Biochemist: How does a small protein grip a surface where charged side chains, exposed backbone and aromatic rings sit close together? Every polar group it covers gives up water and needs a new partner. That is the problem posed by this site on FMN reductase (NADH) NtaB, from unclassified Beijerinckiaceae.

The target sequence is: MTSPIAAAPFDPQAFKAVMRKIAGTVTVIATASATGLHGMTATAMCSVSAEPPMVLIVVNRSARTHLHIDTKKAFTVSILGEDQLDVANLFAGKDDHPFAQVAHRLLADGCPVIEGAAAHVHCMVESQLDAGTHTIFVGRVLDADASAALPLLYQDARYGRLAGD

The starting design, a 66-residue minibinder, is: SVDAEKIKNQYKANGVPEEVLEKVMDEYRAAGGKWTEEKLYSKFYDAALDYLEENGLPPDEFGFIF

Folding the sequences together gives this model.
Amino acid sequence: MTSPIAAAPFDPQAFKAVMRKIAGTVTVIATASATGLHGMTATAMCSVSAEPPMVLIVVNRSARTHLHIDTKKAFTVSILGEDQLDVANLFAGKDDHPFAQVAHRLLADGCPVIEGAAAHVHCMVESQLDAGTHTIFVGRVLDADASAALPLLYQDARYGRLAGD
Amino acid sequence: SVDAEKIKNQYKANGVPEEVLEKVMDEYRAAGGKWTEEKLYSKFYDAALDYLEENGLPPDEFGFIF
Repeated sequence: MTSPIAAAPFDPQAFKAVMRKIAGTVTVIATASATGLHGMTATAMCSVSAEPPMVLIVVNRSARTHLHIDTKKAFTVSILGEDQLDVANLFAGKDDHPFAQVAHRLLADGCPVIEGAAAHVHCMVESQLDAGTHTIFVGRVLDADASAALPLLYQDARYGRLAGD
Repeated sequence: SVDAEKIKNQYKANGVPEEVLEKVMDEYRAAGGKWTEEKLYSKFYDAALDYLEENGLPPDEFGFIF
């Protein structure tokens, strides 16, 4: 009796290379807690349903903001405008108080929306599912708005914008 | 608190090197094990970002934000 030959481990760099081919809209996912406002730069947002209006976000459980979304069960997604690269870098960095440096407004439940964004949605968490290192939060949209600003993009570890012409 | 090892293991699962994480754990223990859960997340996150910068790796390498 022979044991089967073990398959080679999947190469995590191959997976990352594939993921870097996907272009995404840069967002700030934000929420609030008793200690203040929390936010993180992210691209993992997807539409789910129009009626009722639902989106999902996919959030690394190690991200500082995850704890607060999971506690409050509410969040905003501010889709950054193409001129908001500095905001994207701020919420991807080490600053403990990024909302002290960025114009924002608070919604009724205390969740912040980034001023100047191309669009936002405000959600309550309707359901969630843990998947590997991440949580998928399915949000029921309570409020949404869009402006004329064009979105900031991210692809292949670079920020970008839609071609104008 | 007692969940510091669990939090460390989340970062390990994201691909952060063990030696980077153990430096944070040493700092935590030197502080008497008295950090809040929020501070533990912040300390591990900052250490992970420092590692990326030091090694010229992109911000999406550990899957925190992209």

Structural biologist: All the structures and outcomes we discuss are computed predictions, and none is an experimental measurement. The binder's first helix starts out against target Asn60 and Ser62, its third helix runs past target Arg64 and Lys94, and its C-terminal loop reaches target Lys16, Thr43 and Tyr154. Each mutant is built on the best design so far and compared with it.

Biochemist: Describe the change in predicted affinity from the binder mutations N14I and Y45N.

Structural biologist: Predicted affinity falls sharply, so the starting design stays. Binder Asn14 originally hydrogen-bonds to target Asn60 and Ser62, and binder Tyr45 rests against target Arg64. The mutant cannot be placed reliably. Isoleucine lacks the polar amide and asparagine lacks the broad ring, so either loss could matter.

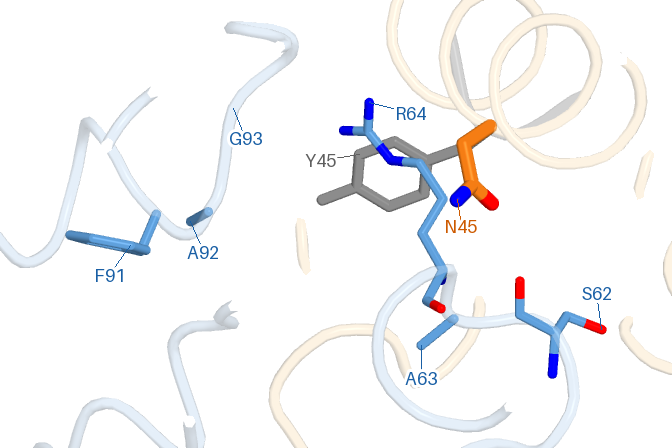
Y45N is shown with the old side chain gray, the new one orange and target residues, including Ser62, Arg64 and Ala92, blue. Dashes in these pictures mark polar contacts in a single prediction; only those that persist from model to model count as bonds in the text.

Biochemist: Is D46Q likely to strengthen binding?

Structural biologist: Yes, it is predicted to, and it is carried forward. Binder Asp46 forms a salt bridge with target Arg64 but sits near the like charge of target Asp96. Neutral Gln46 gives up that bridge and hydrogen-bonds to target Asp96 and the Lys94 backbone. Turning repulsion into a hydrogen bond plausibly explains the gain. Binder Glu53 also picks up a salt bridge with target Lys94.

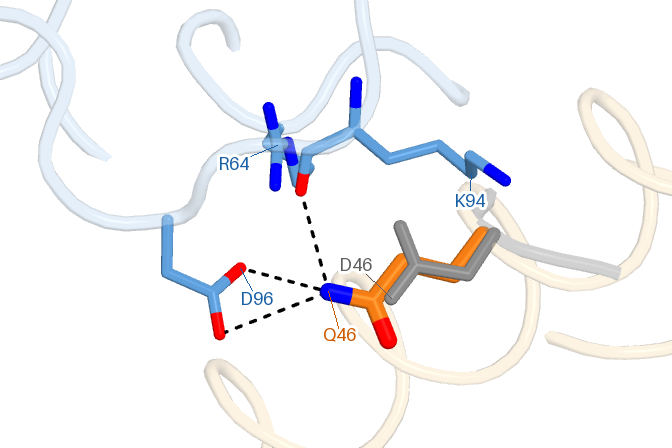
D46Q is shown with target Arg64, Lys94 and Asp96.

Biochemist: How would binding shift if the binder took on E38Q?

Structural biologist: It is predicted to weaken, so the mutation is dropped. On the binder's third helix, Glu38 hydrogen-bonds to target Thr35 and leans on His68. Gln38 hydrogen-bonds to that histidine instead, and binder Tyr45 loses contact with target Arg64. Since the shape hardly changes, the negative charge may be what counts.

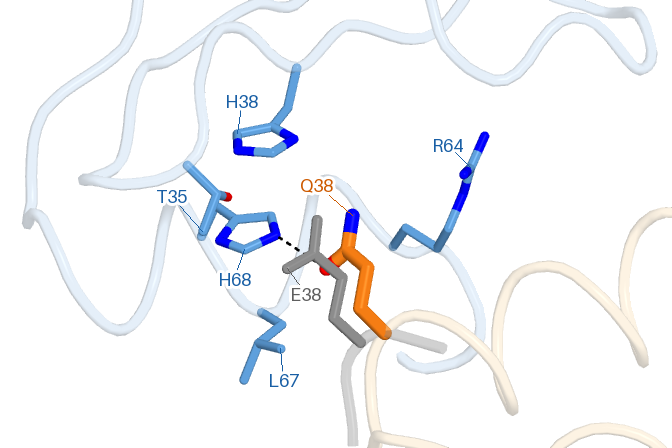
E38Q is shown with target Thr35, Arg64 and His68.

Biochemist: Do L49W and F64N make the binder less effective?

Structural biologist: Yes, less effective in the prediction, and neither is kept. Binder Trp49 covers target Gly93 and Lys94, as leucine does. In the binder's loop, Phe64 lies against target Asn60, whereas Asn64 also reaches target Met40 and Val59 and hydrogen-bonds to the Val58 backbone. Losses elsewhere may outweigh that, including the salt bridge from binder Glu53 to target Lys94.

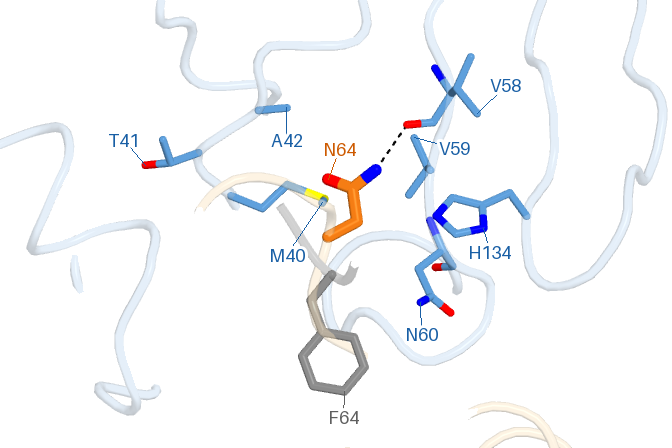
F64N is shown with target Met40, Val58, Val59 and Asn60.

Biochemist: What happens to predicted affinity with E38L?

Structural biologist: It drops steeply, and the binder keeps Glu38. No dependable binding arrangement emerges. Leucine has no charge and cannot reproduce glutamate's hydrogen bond to target Thr35. Alongside the milder setback with glutamine, this suggests that both polarity and charge help here.

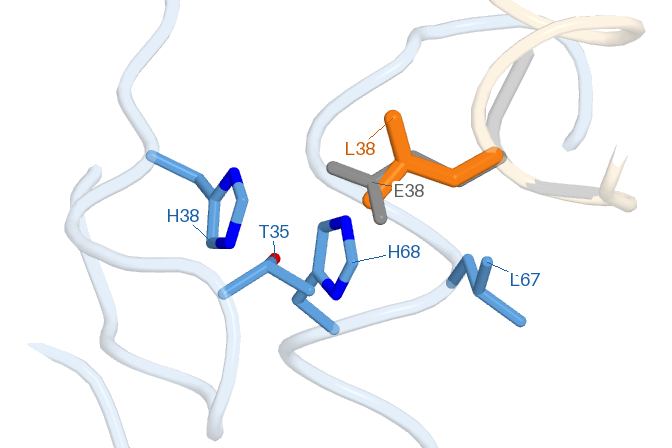
E38L is overlaid on the earlier design's pose, near target Thr35, His38 and His68.

Biochemist: Are D60Q and F64N together likely to strengthen binding?

Structural biologist: No, they are predicted to weaken it greatly, and both are discarded. In the binder's loop, Asp60 pairs with target Arg20 and hydrogen-bonds to Tyr154. Gln60 bonds to target Asn89 and Tyr159 instead, while binder Asn64 only grazes target Ala42 and Thr43. Binder Glu61 also loses its salt bridge to target Lys16. Lost charge pairing is a plausible cause, though neither mutation is tested alone.

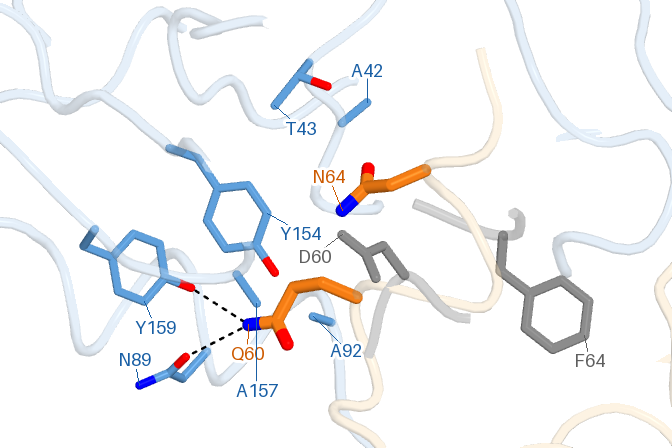
D60Q and F64N are shown with target Ala42, Thr43, Asn89, Tyr154 and Tyr159.

Biochemist: How would binding respond to Y11W with P58I?

Structural biologist: It is expected to weaken severely, so the best design so far stands. Binder Tyr11, on the first helix, hydrogen-bonds to the backbone of target Ser62. Tryptophan still touches that serine but loses the bond. Binder Pro58 brushes target Arg20 and Ala157, while Ile58 finds no lasting partner. The whole binder shifts, perhaps through losing the tyrosine hydroxyl, the proline's restraint on the loop, or both.

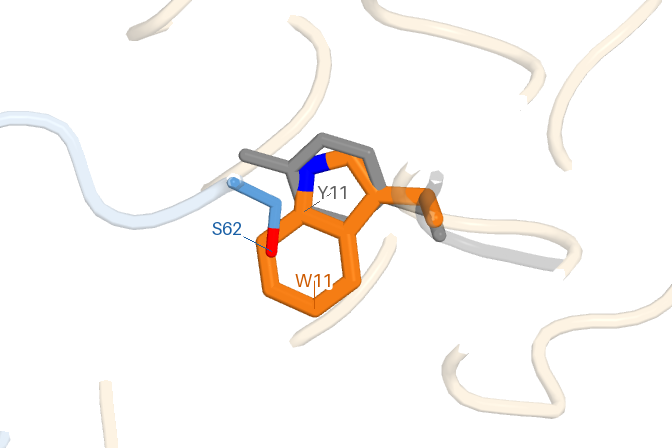
Y11W is shown with target Ser62.

Biochemist: Does Y45T render the binder less effective?

Structural biologist: Yes, modelled binding is weaker, and tyrosine stays. In the best design so far, binder Tyr45 lies against target Arg64 and hydrogen-bonds to the backbone of Ala92 and Gly93. Thr45 merely skims target Ser62. Threonine has a hydroxyl too, but is probably too short to deliver it to the same place.

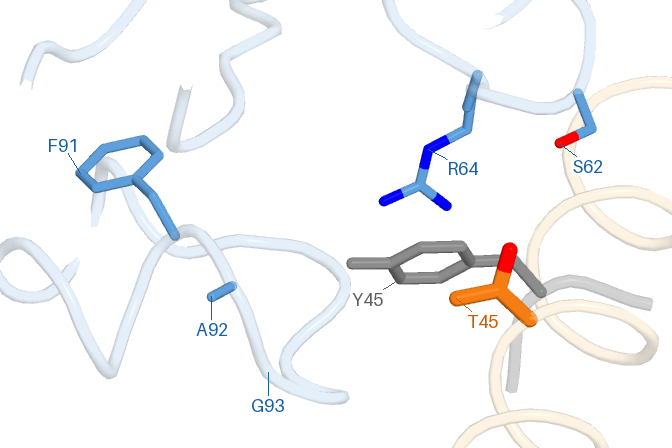
Y45T is shown with target Ser62, Arg64, Ala92 and Gly93.

Biochemist: Describe the effect of I65L on predicted affinity.

Structural biologist: Predicted affinity falls a long way, and the mutation is rejected. Ile65, in the binder's loop, makes only light contact with target Thr41 and Ala92, yet the leucine mutant has no convincing placement. Those contacts don't explain so large an effect. Isoleucine's branching near the backbone may help hold the loop extended.

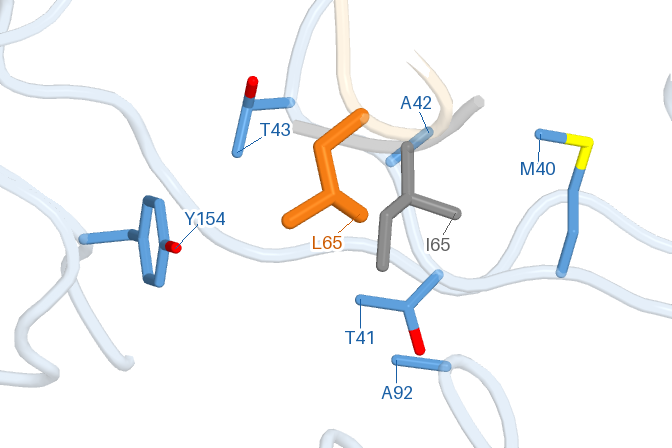
I65L is shown with target Thr41, Thr43, Ala92 and Tyr154.

Biochemist: Is Y11N with Y45A likely to tighten binding?

Structural biologist: No, predicted binding is much weaker, and both tyrosines remain. The mutant's position on the target is uncertain. Its shorter side chains probably cannot replace the hydrogen bonds from binder Tyr11 to target Ser62 and from binder Tyr45 to target Ala92 and Gly93.

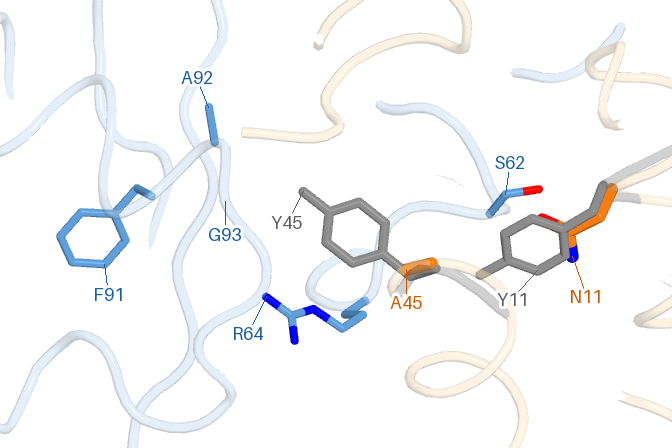
Y45A and Y11N are overlaid on the earlier design's pose, near target Ser62, Ala92 and Gly93.

Biochemist: How would binding shift with Y11F and Y45R?

Structural biologist: It is predicted to weaken greatly, so the pair is set aside. There is no trustworthy complex from which to read new contacts. Binder Phe11 lacks the hydroxyl that tyrosine offers the target's Ser62 backbone, and binder Arg45 replaces a ring with a positive charge near target Arg64. Either could contribute.

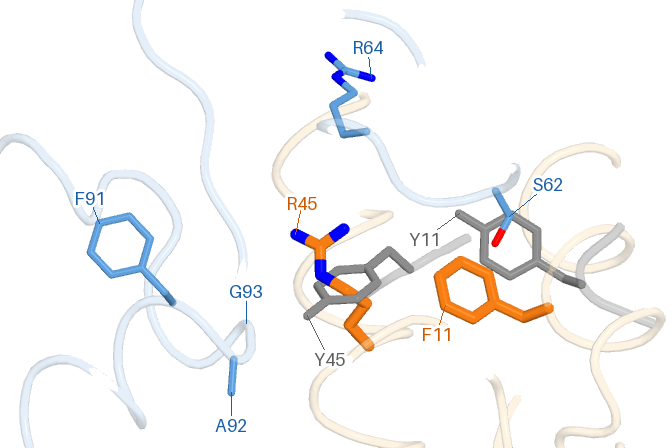
Y45R and Y11F are shown with target Ser62, Arg64, Ala92 and Gly93.

Biochemist: Does E61L make the binder less effective?

Structural biologist: Yes, far less effective by prediction, and it is not adopted. Glu61, in the binder's loop, forms salt bridges with target Lys16 and Arg20, and its backbone hydrogen-bonds to that lysine. With leucine, the binder finds no well-defined position. This basic patch appears to need an acidic partner.

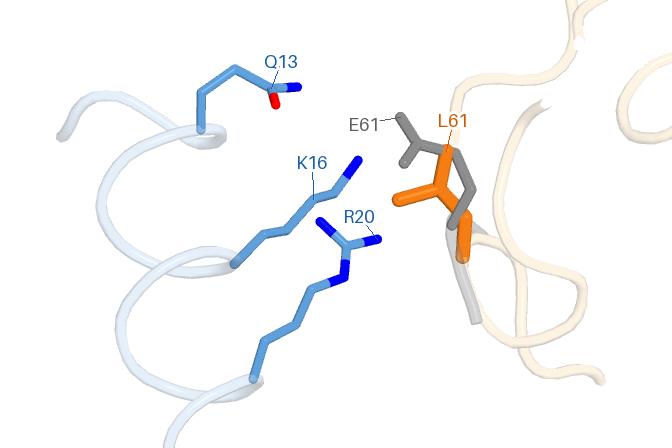
E61L is overlaid on the earlier design's pose, near target Gln13, Lys16 and Arg20.

Biochemist: What change in predicted affinity comes from Y45Q?

Structural biologist: It falls sharply, leaving the best design so far unchanged. The mutant cannot be located on the target with confidence. Glutamine can donate hydrogen bonds, but it may lack both tyrosine's reach toward target Ala92 and Gly93 and its flat surface against Arg64.

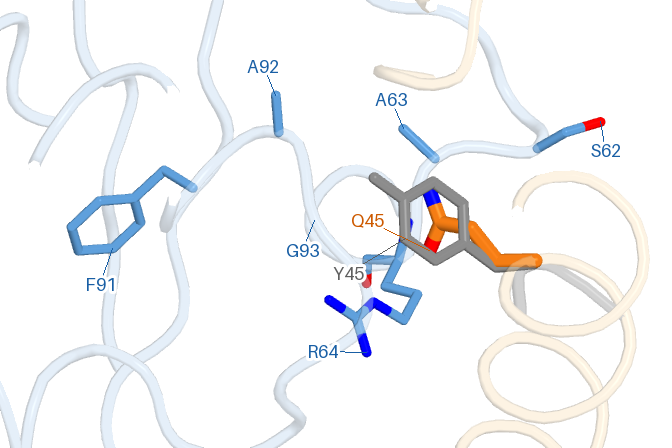
Y45Q is overlaid on the earlier design's pose, near target Arg64, Ala92 and Gly93.

Biochemist: Are Q46Y and F64S likely to improve binding?

Structural biologist: No, computed binding is far weaker, and neither is retained. No reliable complex emerges. A bulky tyrosine may disrupt the bonds that binder Gln46 makes to target Lys94 and Asp96, while serine removes the binder ring that lies against target Asn60. Their effects cannot be separated.

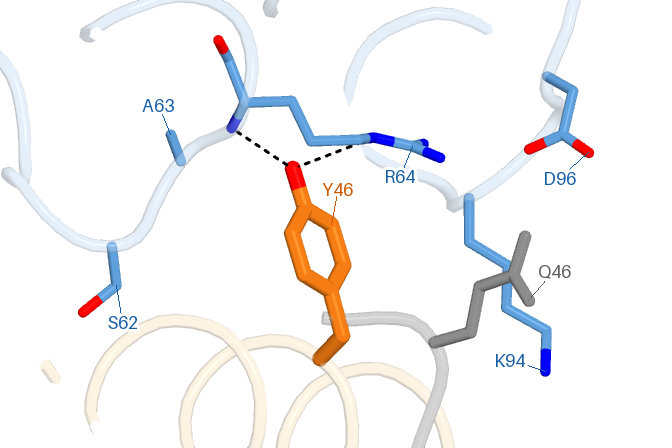
Q46Y is shown with target Arg64, Lys94 and Asp96.

Biochemist: How would binding shift if the binder took on Y45R and F66N?

Structural biologist: It is predicted to strengthen, and both mutations join D46Q. Binder Arg45 preserves the hydrogen bonds to the backbone of target Ala92 and Gly93, as suits a long side chain tipped with donors. At the binder's tip, Phe66 scarcely meets target Thr43, whereas Asn66 hydrogen-bonds through its backbone to target His134. Binder Glu38 also gains a salt bridge with target Arg64, although binder Gln46 loses its bond to the target's Lys94 backbone.

Neither mutation can take the credit alone. Y45R also appears in the much poorer mutant with Y11F, so the accompanying change evidently matters.

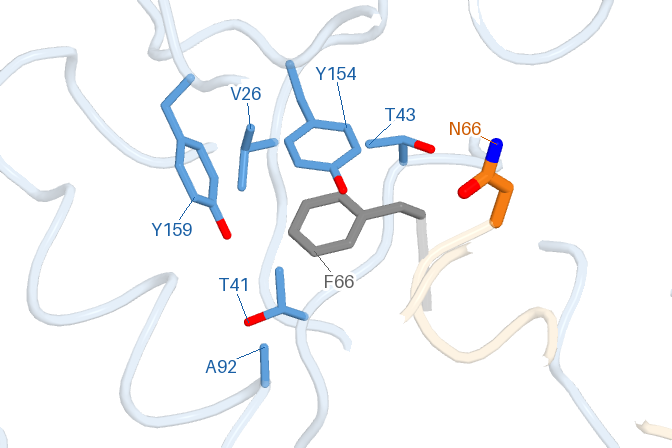
F66N is shown with target Thr41, Thr43 and Tyr154.

Biochemist: Do E38L and L49E render the binder less effective?

Structural biologist: Yes, predicted binding weakens, and both are left out. Binder Leu38 touches target Arg64 and Asp96 but gives up glutamate's salt bridge to Arg64 and hydrogen bond to His68. Binder Glu49 keeps leucine's contact with target Lys94 but not with Gly93. Binder Arg45 also loses its bond to target Gly93, and binder Glu53 its bridge to target Lys94. This fits the earlier E38L result, though L49E may share the responsibility.

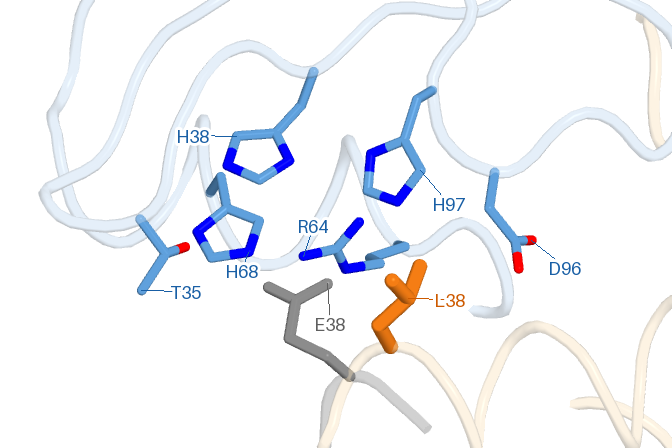
E38L is shown with target Arg64, His68 and Asp96.

Biochemist: Which design comes out best overall?

Structural biologist: The one carrying Y45R, D46Q and F66N. Its predicted binding is far better than the starting design's, and its interface is modelled with confidence.

Its sequence is: SVDAEKIKNQYKANGVPEEVLEKVMDEYRAAGGKWTEEKLYSKFRQAALDYLEENGLPPDEFGFIN

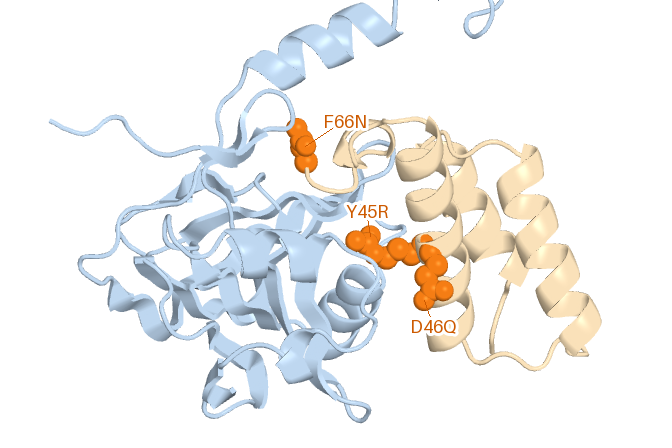
The whole final complex is shown with the target pale blue, the binder pale orange and the side chains changed by Y45R, D46Q and F66N as orange spheres.

Biochemist: So what does this target want from a binder?

Structural biologist: The predictions favor polar groups that reach its exposed backbone, and acids placed against its basic residues. On the binder's first helix, that means Tyr11 and Asn14 facing target Ser62, with the asparagine also reaching Asn60, although both are only ever changed alongside other residues.

On the binder's third helix, they favor Glu38 beside target Arg64 and His68, and neutral Gln46 over an acid near target Asp96. Binder position 45 seems to need a long hydrogen-bond donor for the backbone of target Ala92 and Gly93: tyrosine, or arginine in company with binder Tyr11 and Asn66. Binder Leu49, Asp50 and Glu53 supply packing and salt bridges around target Lys94.

In the binder's loop, they favor acidic Asp60 and Glu61 facing target Tyr154 and Lys16, and Ile65, whose backbone pairs with that of target Thr43. The loop's backbone also bonds to target Asn60 and His134.

The predictions argue against shortening binder residue 45, removing the charge from binder Glu38 or Glu61, and assuming that a swap as modest as I65L is harmless.